A nanobody against a 14-3-3 beta protein

Our target was tyrosine 3-monooxygenase/tryptophan 5-monooxygenase activation protein, beta polypeptide b, a 14-3-3 protein from jawed vertebrates. The site lay on helices that mixed hydrophobic and polar side chains.

Target sequence: MDIECDLVQKAKLAEQAERYDDMAAAMKAVTEGGVELSNEERNLLSVAFKNVVGARRSSWRVISSIEQKTEGNEKKQQMAREYREKIETELQDICNDVLVSALLSLHLLNLL

Starting nanobody: EVQLVESGGGLVQAGGSLRLSCVASGIPIRNDVLAWYRQPPGNERDWVATISRYEIEYADSVKGRFTVSRDNAKNTLYLQMNSLEPEDTATYYCWDMTFDIWGQGTLVTVSS

Here is the predicted structure of the unmutated complex.
């Protein structure tokens, strides 16, 4: 039984379905197996990471703009600020989890 | 907004030391994934080191000579560079991977 082969196949299916959070979860699990990643596995991880982080960065920009535009409406601005902070925590967690799981292989991602 | 500003570069003789600073403003950096890169004259930007929530990683070329640290109270990332060699001559950049923010760079020149 090759758990890594199953996880890589799940990541490929998730990519085709454009379900990048699922793709990232599958590839994170591959990195937790402790085996050095192949070139294919590094590429899949890179694609998943770029999409997941990119989506959160885009959300961050939208909410930050709303926060600025609601100056003078204390309740709406506080809600926007809290949501922005939630997105920031997600970004921080995603970025830190990927590095811990993959160690040095992630410094080769195209984001660099 | 969010800014990273490097300082501490300059001219140093081989075997010498320098400490670079990267001061962040606009957001706290305490949980971000941060990195140092360098671009030697006429060459591509090279990875130097990464600091995450859990660990610090270094490029092989700088291991044992360079040390990264973070001072959360000052919102500042540091690069201590010891035993400098002429090959370390480059513009050094800090990068916040969480938000994809780069500093402007600080020039380090190591003379023989």
């Amino acid at each position: 039984m090759d758990i890594e082969c199953d996880l890589v196949q799940k990541a490929k299916l998730a990519e085709q379905a454009e379900r990048y959070d699922d793709m990232a979860a599958a590839m994170k699990a591959v990195t937790e197996g402790g085996v050095e990643l192949s070139n294919e596995e590094r590429n899949l991880l890179s694609v998943a990471f770029k999409n997941v982080v990119g989506a959160r960065r885009s959300s961050w920009r939208v909410i930050s703009s709303i926060e600025q535009k609601t100056e003078g409406n204390e309740k709406k601005q506080q809600m926007a600020r809290e949501y922005r902070e939630k997105i920031e925590t997600e970004l921080q967690d995603i970025c830190n989890d990927v590095l811990v799981s993959a160690l040095l292989s992630l410094h080769l991602l195209n984001l660099l | 907004e969010v800014q990273l500003v490097e300082s501490g570069g300059g001219l140093v003789q081989a075997g010498g030391s320098l400490r670079l600073s990267c001061v962040a403003s606009g957001i706290p950096i305490r949980n971000d994934v941060l990195a140092w890169y360098r671009q030697p004259p006429g060459n591509e930007r090279d990875w130097v080191a990464t600091i995450s929530r859990y660990e610090i990683e270094y490029a092989d070329s700088v291991k044992g000579r360079f040390t990264v640290s973070r001072d959360n109270a000052k919102n500042t990332l540091y690069l201590q560079m010891n035993s400098l060699e002429p090959e370390d001559t480059a513009t050094y950049y800090c990068w916040d991977m969480t938000f994809d923010i780069w500093g402007q760079g600080t020039l380090v020149t190591v003379s023989s």

Residues are numbered sequentially along each chain, and every mutation belongs to the nanobody. All structures and changes in binding were computed, not measured.

We began with R53K/T98I/F99L. In CDR2, R53 contacted the target's D93 and N96. In CDR3, T98 met target R57, L91 and Q92, while F99 lay against target W60, E88 and L91. The predicted grip tightened, and this mutant became the baseline. K53 gave up the salt bridge to target D93 and binder L99 kept only target W60, but I98 added target C95. Better hydrophobic packing may have outweighed the losses, though no single mutation could be credited.

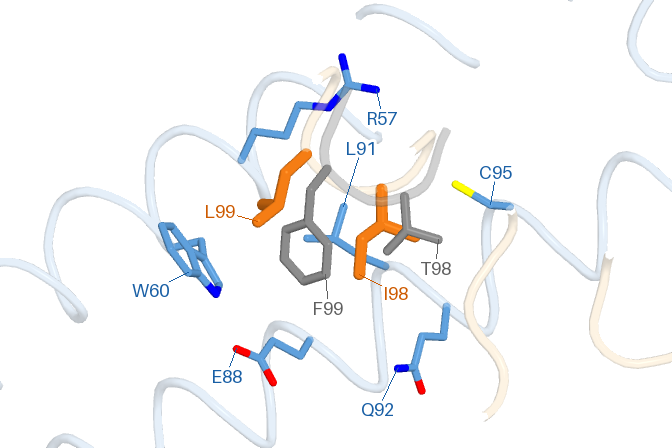
T98I/F99L beside target W60, L91 and C95, with old side chains gray, new ones orange and target residues blue. The close-ups each come from a single predicted structure, whose polar contacts are dashed; the description keeps to bonds found in a majority of the models.

I27L/D32E changed two CDR1 residues that grazed target E88 and Q92, respectively. Binding was expected to decrease relative to the baseline. E32 hydrogen-bonded to target Q92, but the backbone of binder R30 stopped doing so, and L27 made no lasting contact. The longer acid perhaps disturbed the loop.

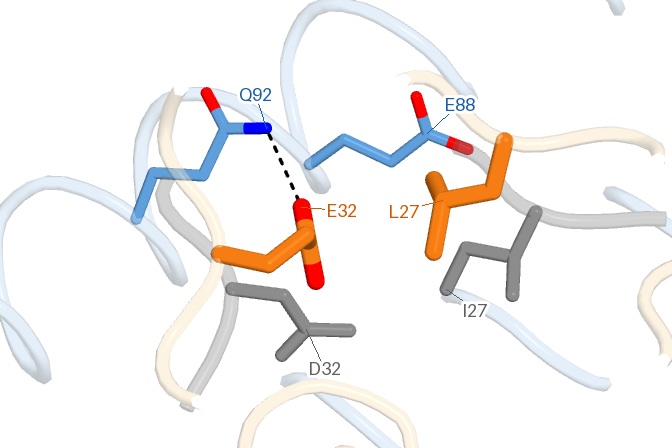
I27L/D32E near target E88 and Q92.

Next came R30P/L99W, where R30 had that backbone bond and binder L99 rested on target W60. Predicted affinity fell sharply. P30 kept the bond, while W99 contacted target R57 and W60 and the nanobody shifted. The indole may have been too bulky for the original fit.

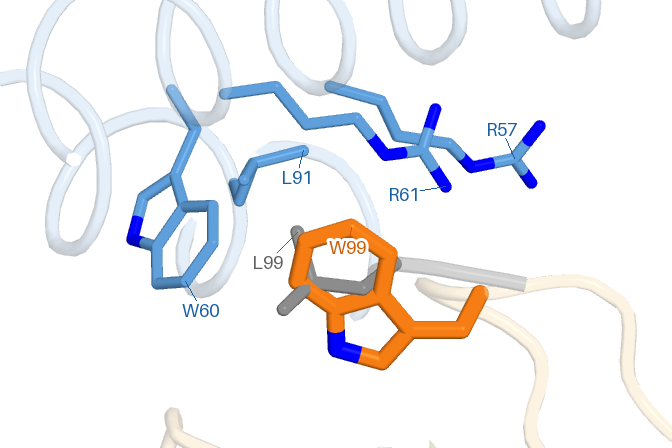
L99W among target R57, W60, R61 and L91.

K53Q/W95K replaced a lysine touching target N96 and a CDR3 tryptophan touching target L106. Introduced into the baseline, it produced a large predicted loss. Q53 only brushed target N96, and K95 found no stable partner. Weaker anchoring, or a charge beside a hydrophobic surface, could have been responsible.

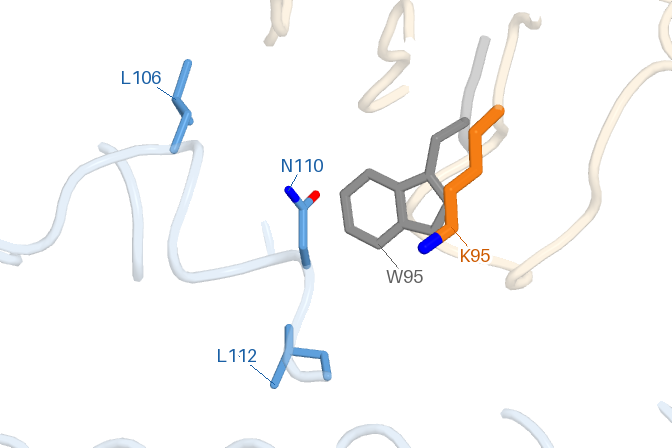
W95K near target L106, N110 and L112.

In D32S/V33P, the old aspartate skimmed target Q92 and the valine sat against target C95, N96 and L99. The modelled grip tightened, and both mutations were carried forward. S32 and P33 both pressed against target Q92, and binder M97 gained target L99. A small residue beside a rigid proline plausibly seated CDR1 more closely.

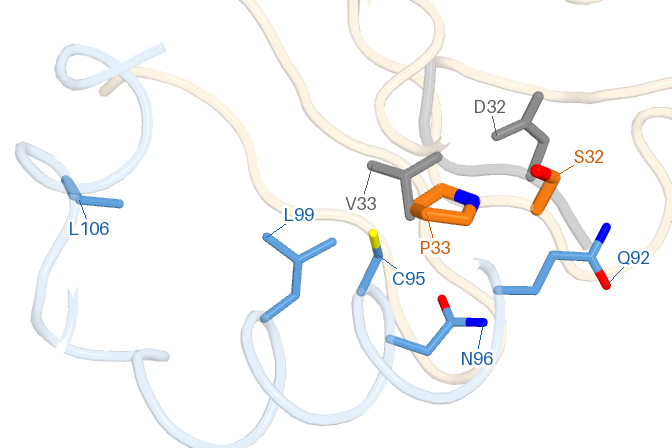
D32S/V33P beside target Q92, C95, N96 and L99.

M97L/L99F returned to CDR3, where M97 nestled among target F49, C95, L99 and L112, and binder L99 met target W60. Binding was expected to drop far below the baseline. L97 traded target L112 for L109 and F99 retained target W60, but binder S32 and P33 both left target Q92. Altered shapes in CDR3 may have unsettled the neighbouring loop.

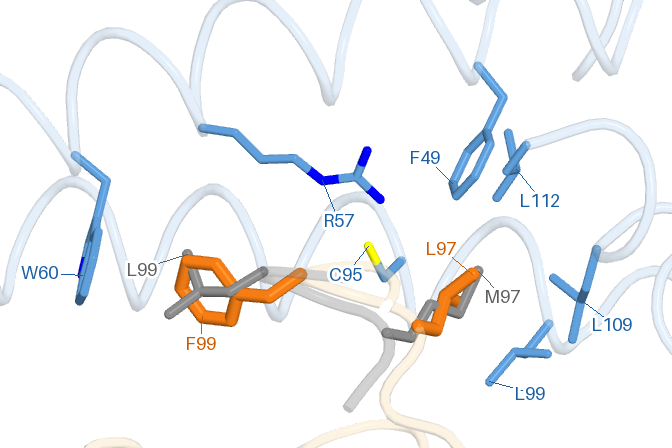
M97L/L99F among target F49, W60, C95, L109 and L112.

G26R/N31D changed a glycine at the fringe of target R84 and E88, and an asparagine whose backbone bonded to target N96. Predicted affinity held, so the baseline stayed. R26 approached the like-charged target R84 without an evident net cost, and D31 preserved the bond, presumably because it needed only the backbone.

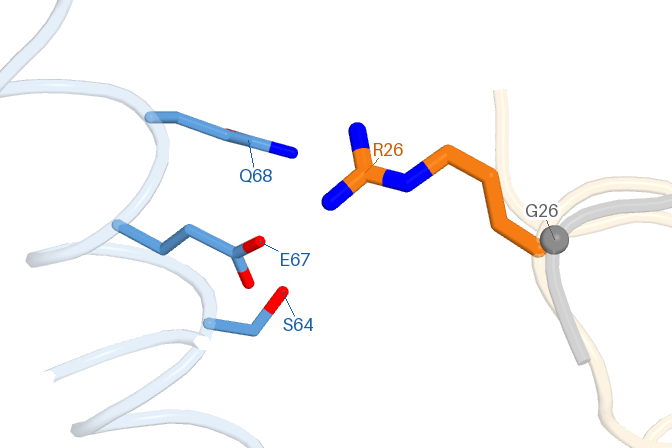
G26R with target S64, E67 and Q68.

P33V/K53R/I98T restored three starting residues. P33 had touched target Q92, C95 and N96; K53, target N96; and I98, target R57, L91, Q92 and C95. The combination produced a loss in computed binding. R53 regained its salt bridge, but T98 lost target Q92 and C95, and binder positions 32 and 33 left target Q92. The charge pair apparently could not replace that packing.

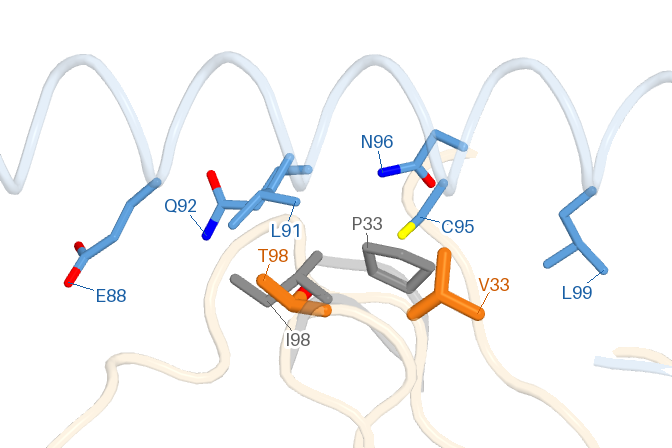
P33V/I98T beside target L91, Q92, C95 and N96.

S32D/P33V/L99F altered the CDR1 pair on target Q92 and the leucine on target W60. The predicted grip loosened greatly. Neither D32 nor V33 packed against target Q92, and F99 gained no partner beyond target W60. Poorer seating of CDR1 and extra aromatic bulk were both possible causes.

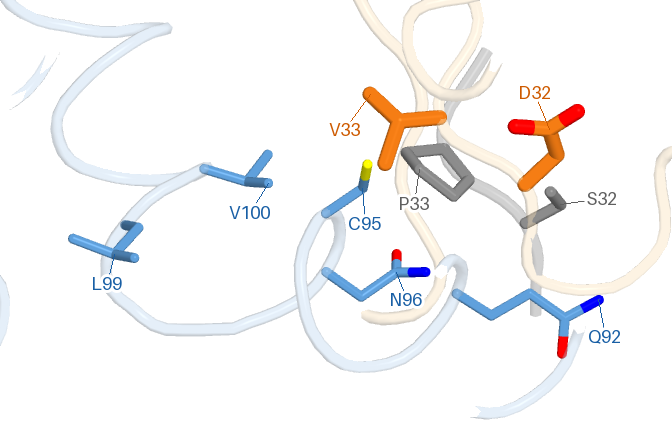
S32D/P33V near target Q92, C95 and N96.

N31S/K53R changed two residues whose backbones bonded to target N96. Binding was expected to stay level, and the baseline was retained. Both bonds survived, and R53 formed a salt bridge with target D93, suggesting that this bridge offered little net benefit.

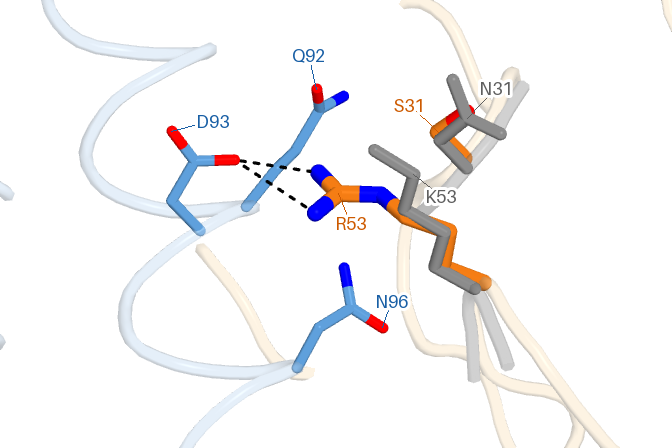
N31S/K53R beside target Q92, D93 and N96.

S32L/Y54L replaced the serine on target Q92 and a CDR2 tyrosine on target V100. As a result, predicted affinity decreased. L32 scarcely reached target Q92, binder R30 and P33 lost it, and L54 had no steady partner. Added hydrophobicity seemed of little use without a matching shape.

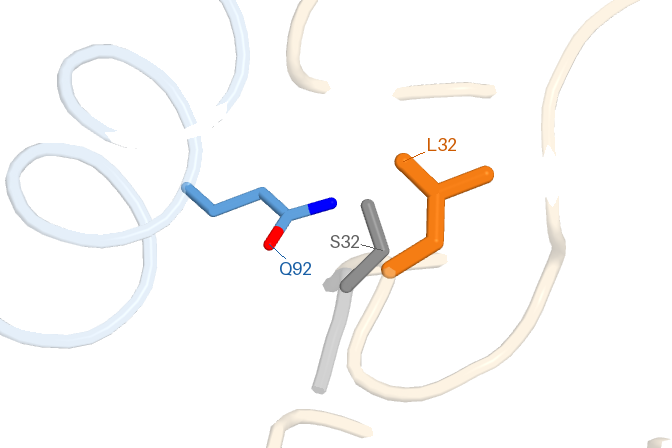
S32L beside target Q92.

S32H/K53Y put rings in place of the serine on target Q92 and the lysine on target N96. It produced a predicted loss. The nanobody moved, H32 made only glancing contacts, and the backbone bonds from binder positions 31 and 53 switched from target N96 to Q92. The rings may not have fitted the earlier arrangement.

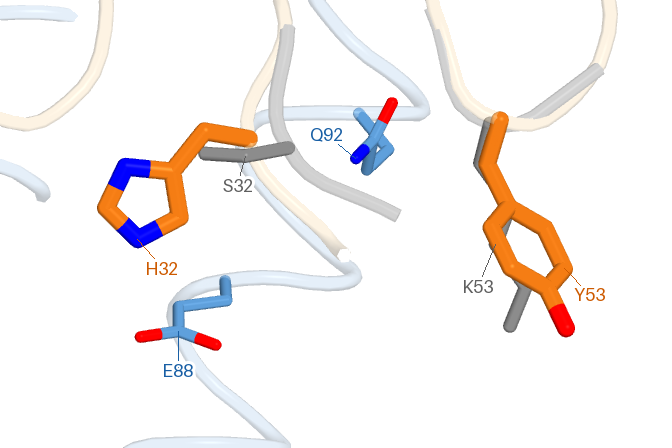
S32H/K53Y near target E88 and Q92, with the old binder overlaid on the new pose.

In I27T/L99I, the original isoleucine grazed target E88 and the leucine touched target W60. The modelled grip neither tightened nor loosened, leaving the baseline unchanged. T27 made no stable contact, I99 kept target W60, and binder D100 gained a salt bridge to target R57. A similarly sized aliphatic residue appeared acceptable at binder position 99.

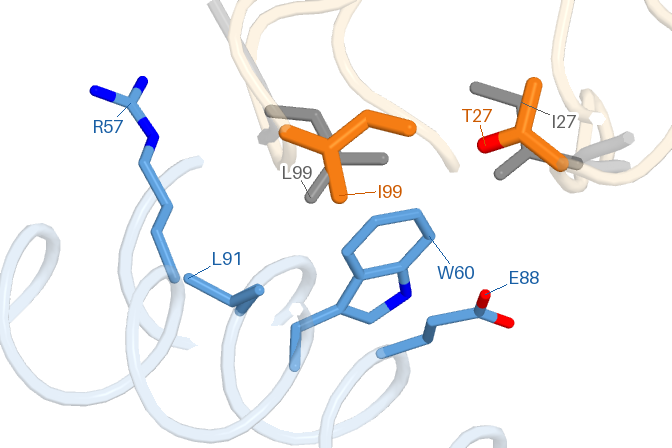
I27T/L99I with target R57, W60, E88 and L91.

G26F/S32R/S52V enlarged the glycine near target R84 and E88, the serine on target Q92, and a CDR2 serine brushing target N96 and L99. Binding was expected to decrease steeply. V52 packed against both of those neighbours, but F26 and R32 made little or no contact, and binder R30 and N31 lost their backbone bonds. Crowding was a plausible cause.

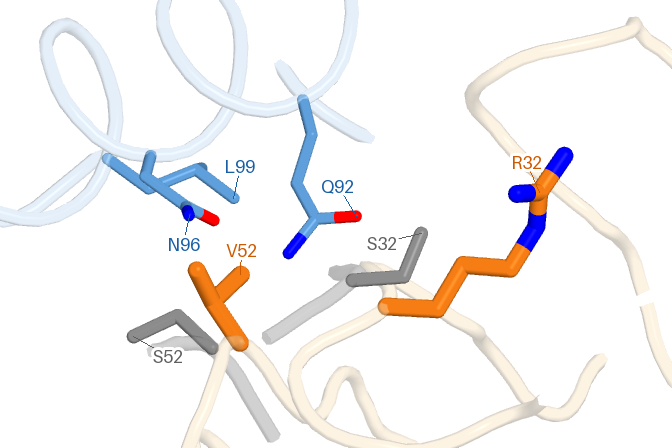
S32R/S52V beside target Q92, N96 and L99.

E55Q/W95H changed a CDR2 glutamate lightly touching target V100 and L103, and the tryptophan, which by then lay against target L112. Predicted affinity increased, making this the baseline. Q55 settled against target L103 and binder Y54 added target N96, while H95 had no lasting contact. Removing a charge beside hydrophobic residues may have helped. Like the earlier K95, H95 gave up the tryptophan's contact, so that contact seemed dispensable.

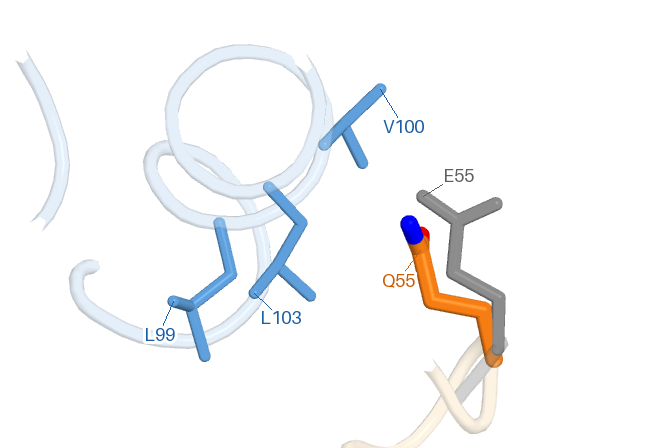
E55Q near target L99, V100 and L103.

I27Y/Y54K/L99W replaced the isoleucine near target E88, the tyrosine on target N96 and V100, and the leucine on target W60. It produced a large loss in computed binding. Y27 found no partner, K54 swapped packing for a salt bridge to target D97, and W99 added target R57 as binder V2 left target W60. Lost packing and tryptophan's bulk were likely contributors.

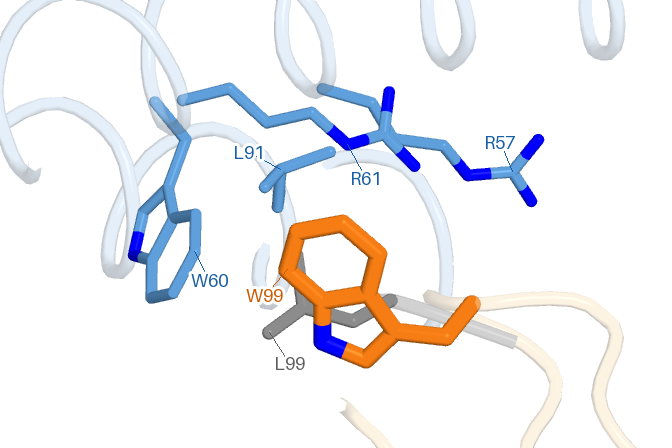
L99W beside target R57, W60, R61 and L91.

K53R/Y54K changed the CDR2 pair covering target N96 and V100. The predicted grip loosened. R53 bridged to target D93, but K54 held no steady contact. Since K53R had been tolerated alongside N31S, losing the tyrosine was the likelier cause.

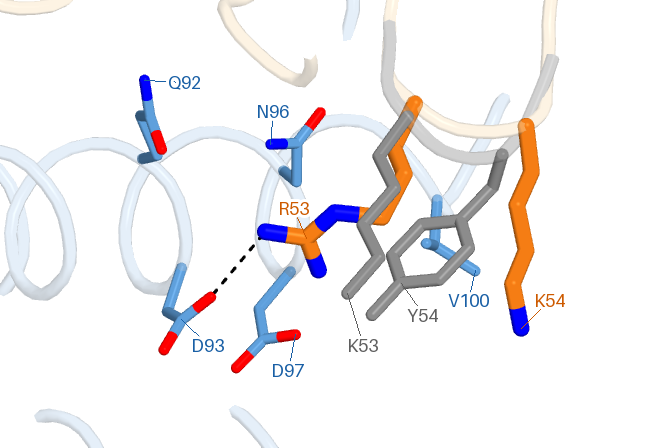
K53R/Y54K near target D93, N96, D97 and V100.

The best design overall carried D32S/V33P/R53K/E55Q/W95H/T98I/F99L. It was predicted to bind far better than the starting nanobody, with a confidently modelled interface.

Final nanobody: EVQLVESGGGLVQAGGSLRLSCVASGIPIRNSPLAWYRQPPGNERDWVATISKYQIEYADSVKGRFTVSRDNAKNTLYLQMNSLEPEDTATYYCHDMILDIWGQGTLVTVSS

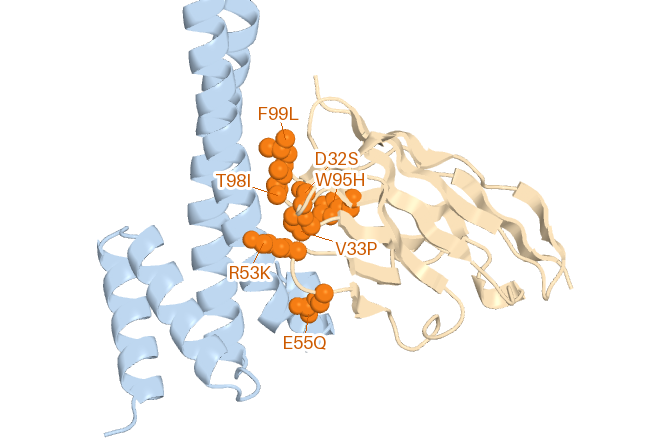
The final complex, with the target pale blue, the binder pale orange and the mutated side chains as orange spheres.

So what did this target want? In CDR3, the predictions favored methionine at 97 against target F49, C95 and L99, isoleucine at 98 against target L91, Q92 and C95, and leucine or isoleucine at 99 against target W60. In CDR1, they favored a small serine and a rigid proline at 32 and 33, close to target Q92. In CDR2, they favored lysine or arginine at 53, tyrosine at 54 and neutral glutamine at 55, along target N96, V100 and L103, with the glutamine accompanied by histidine at binder position 95. Backbone hydrogen bonds to target R57, Q92 and N96 anchored the loops, and the binder's framework W47 covered target L103, L106 and L109.

Because mutations came in groups, these individual preferences remained inferences. Still, the predictions argued against aromatics at binder position 99, large or acidic residues at 32, replacing the tyrosine at 54, and giving up close packing for a salt bridge.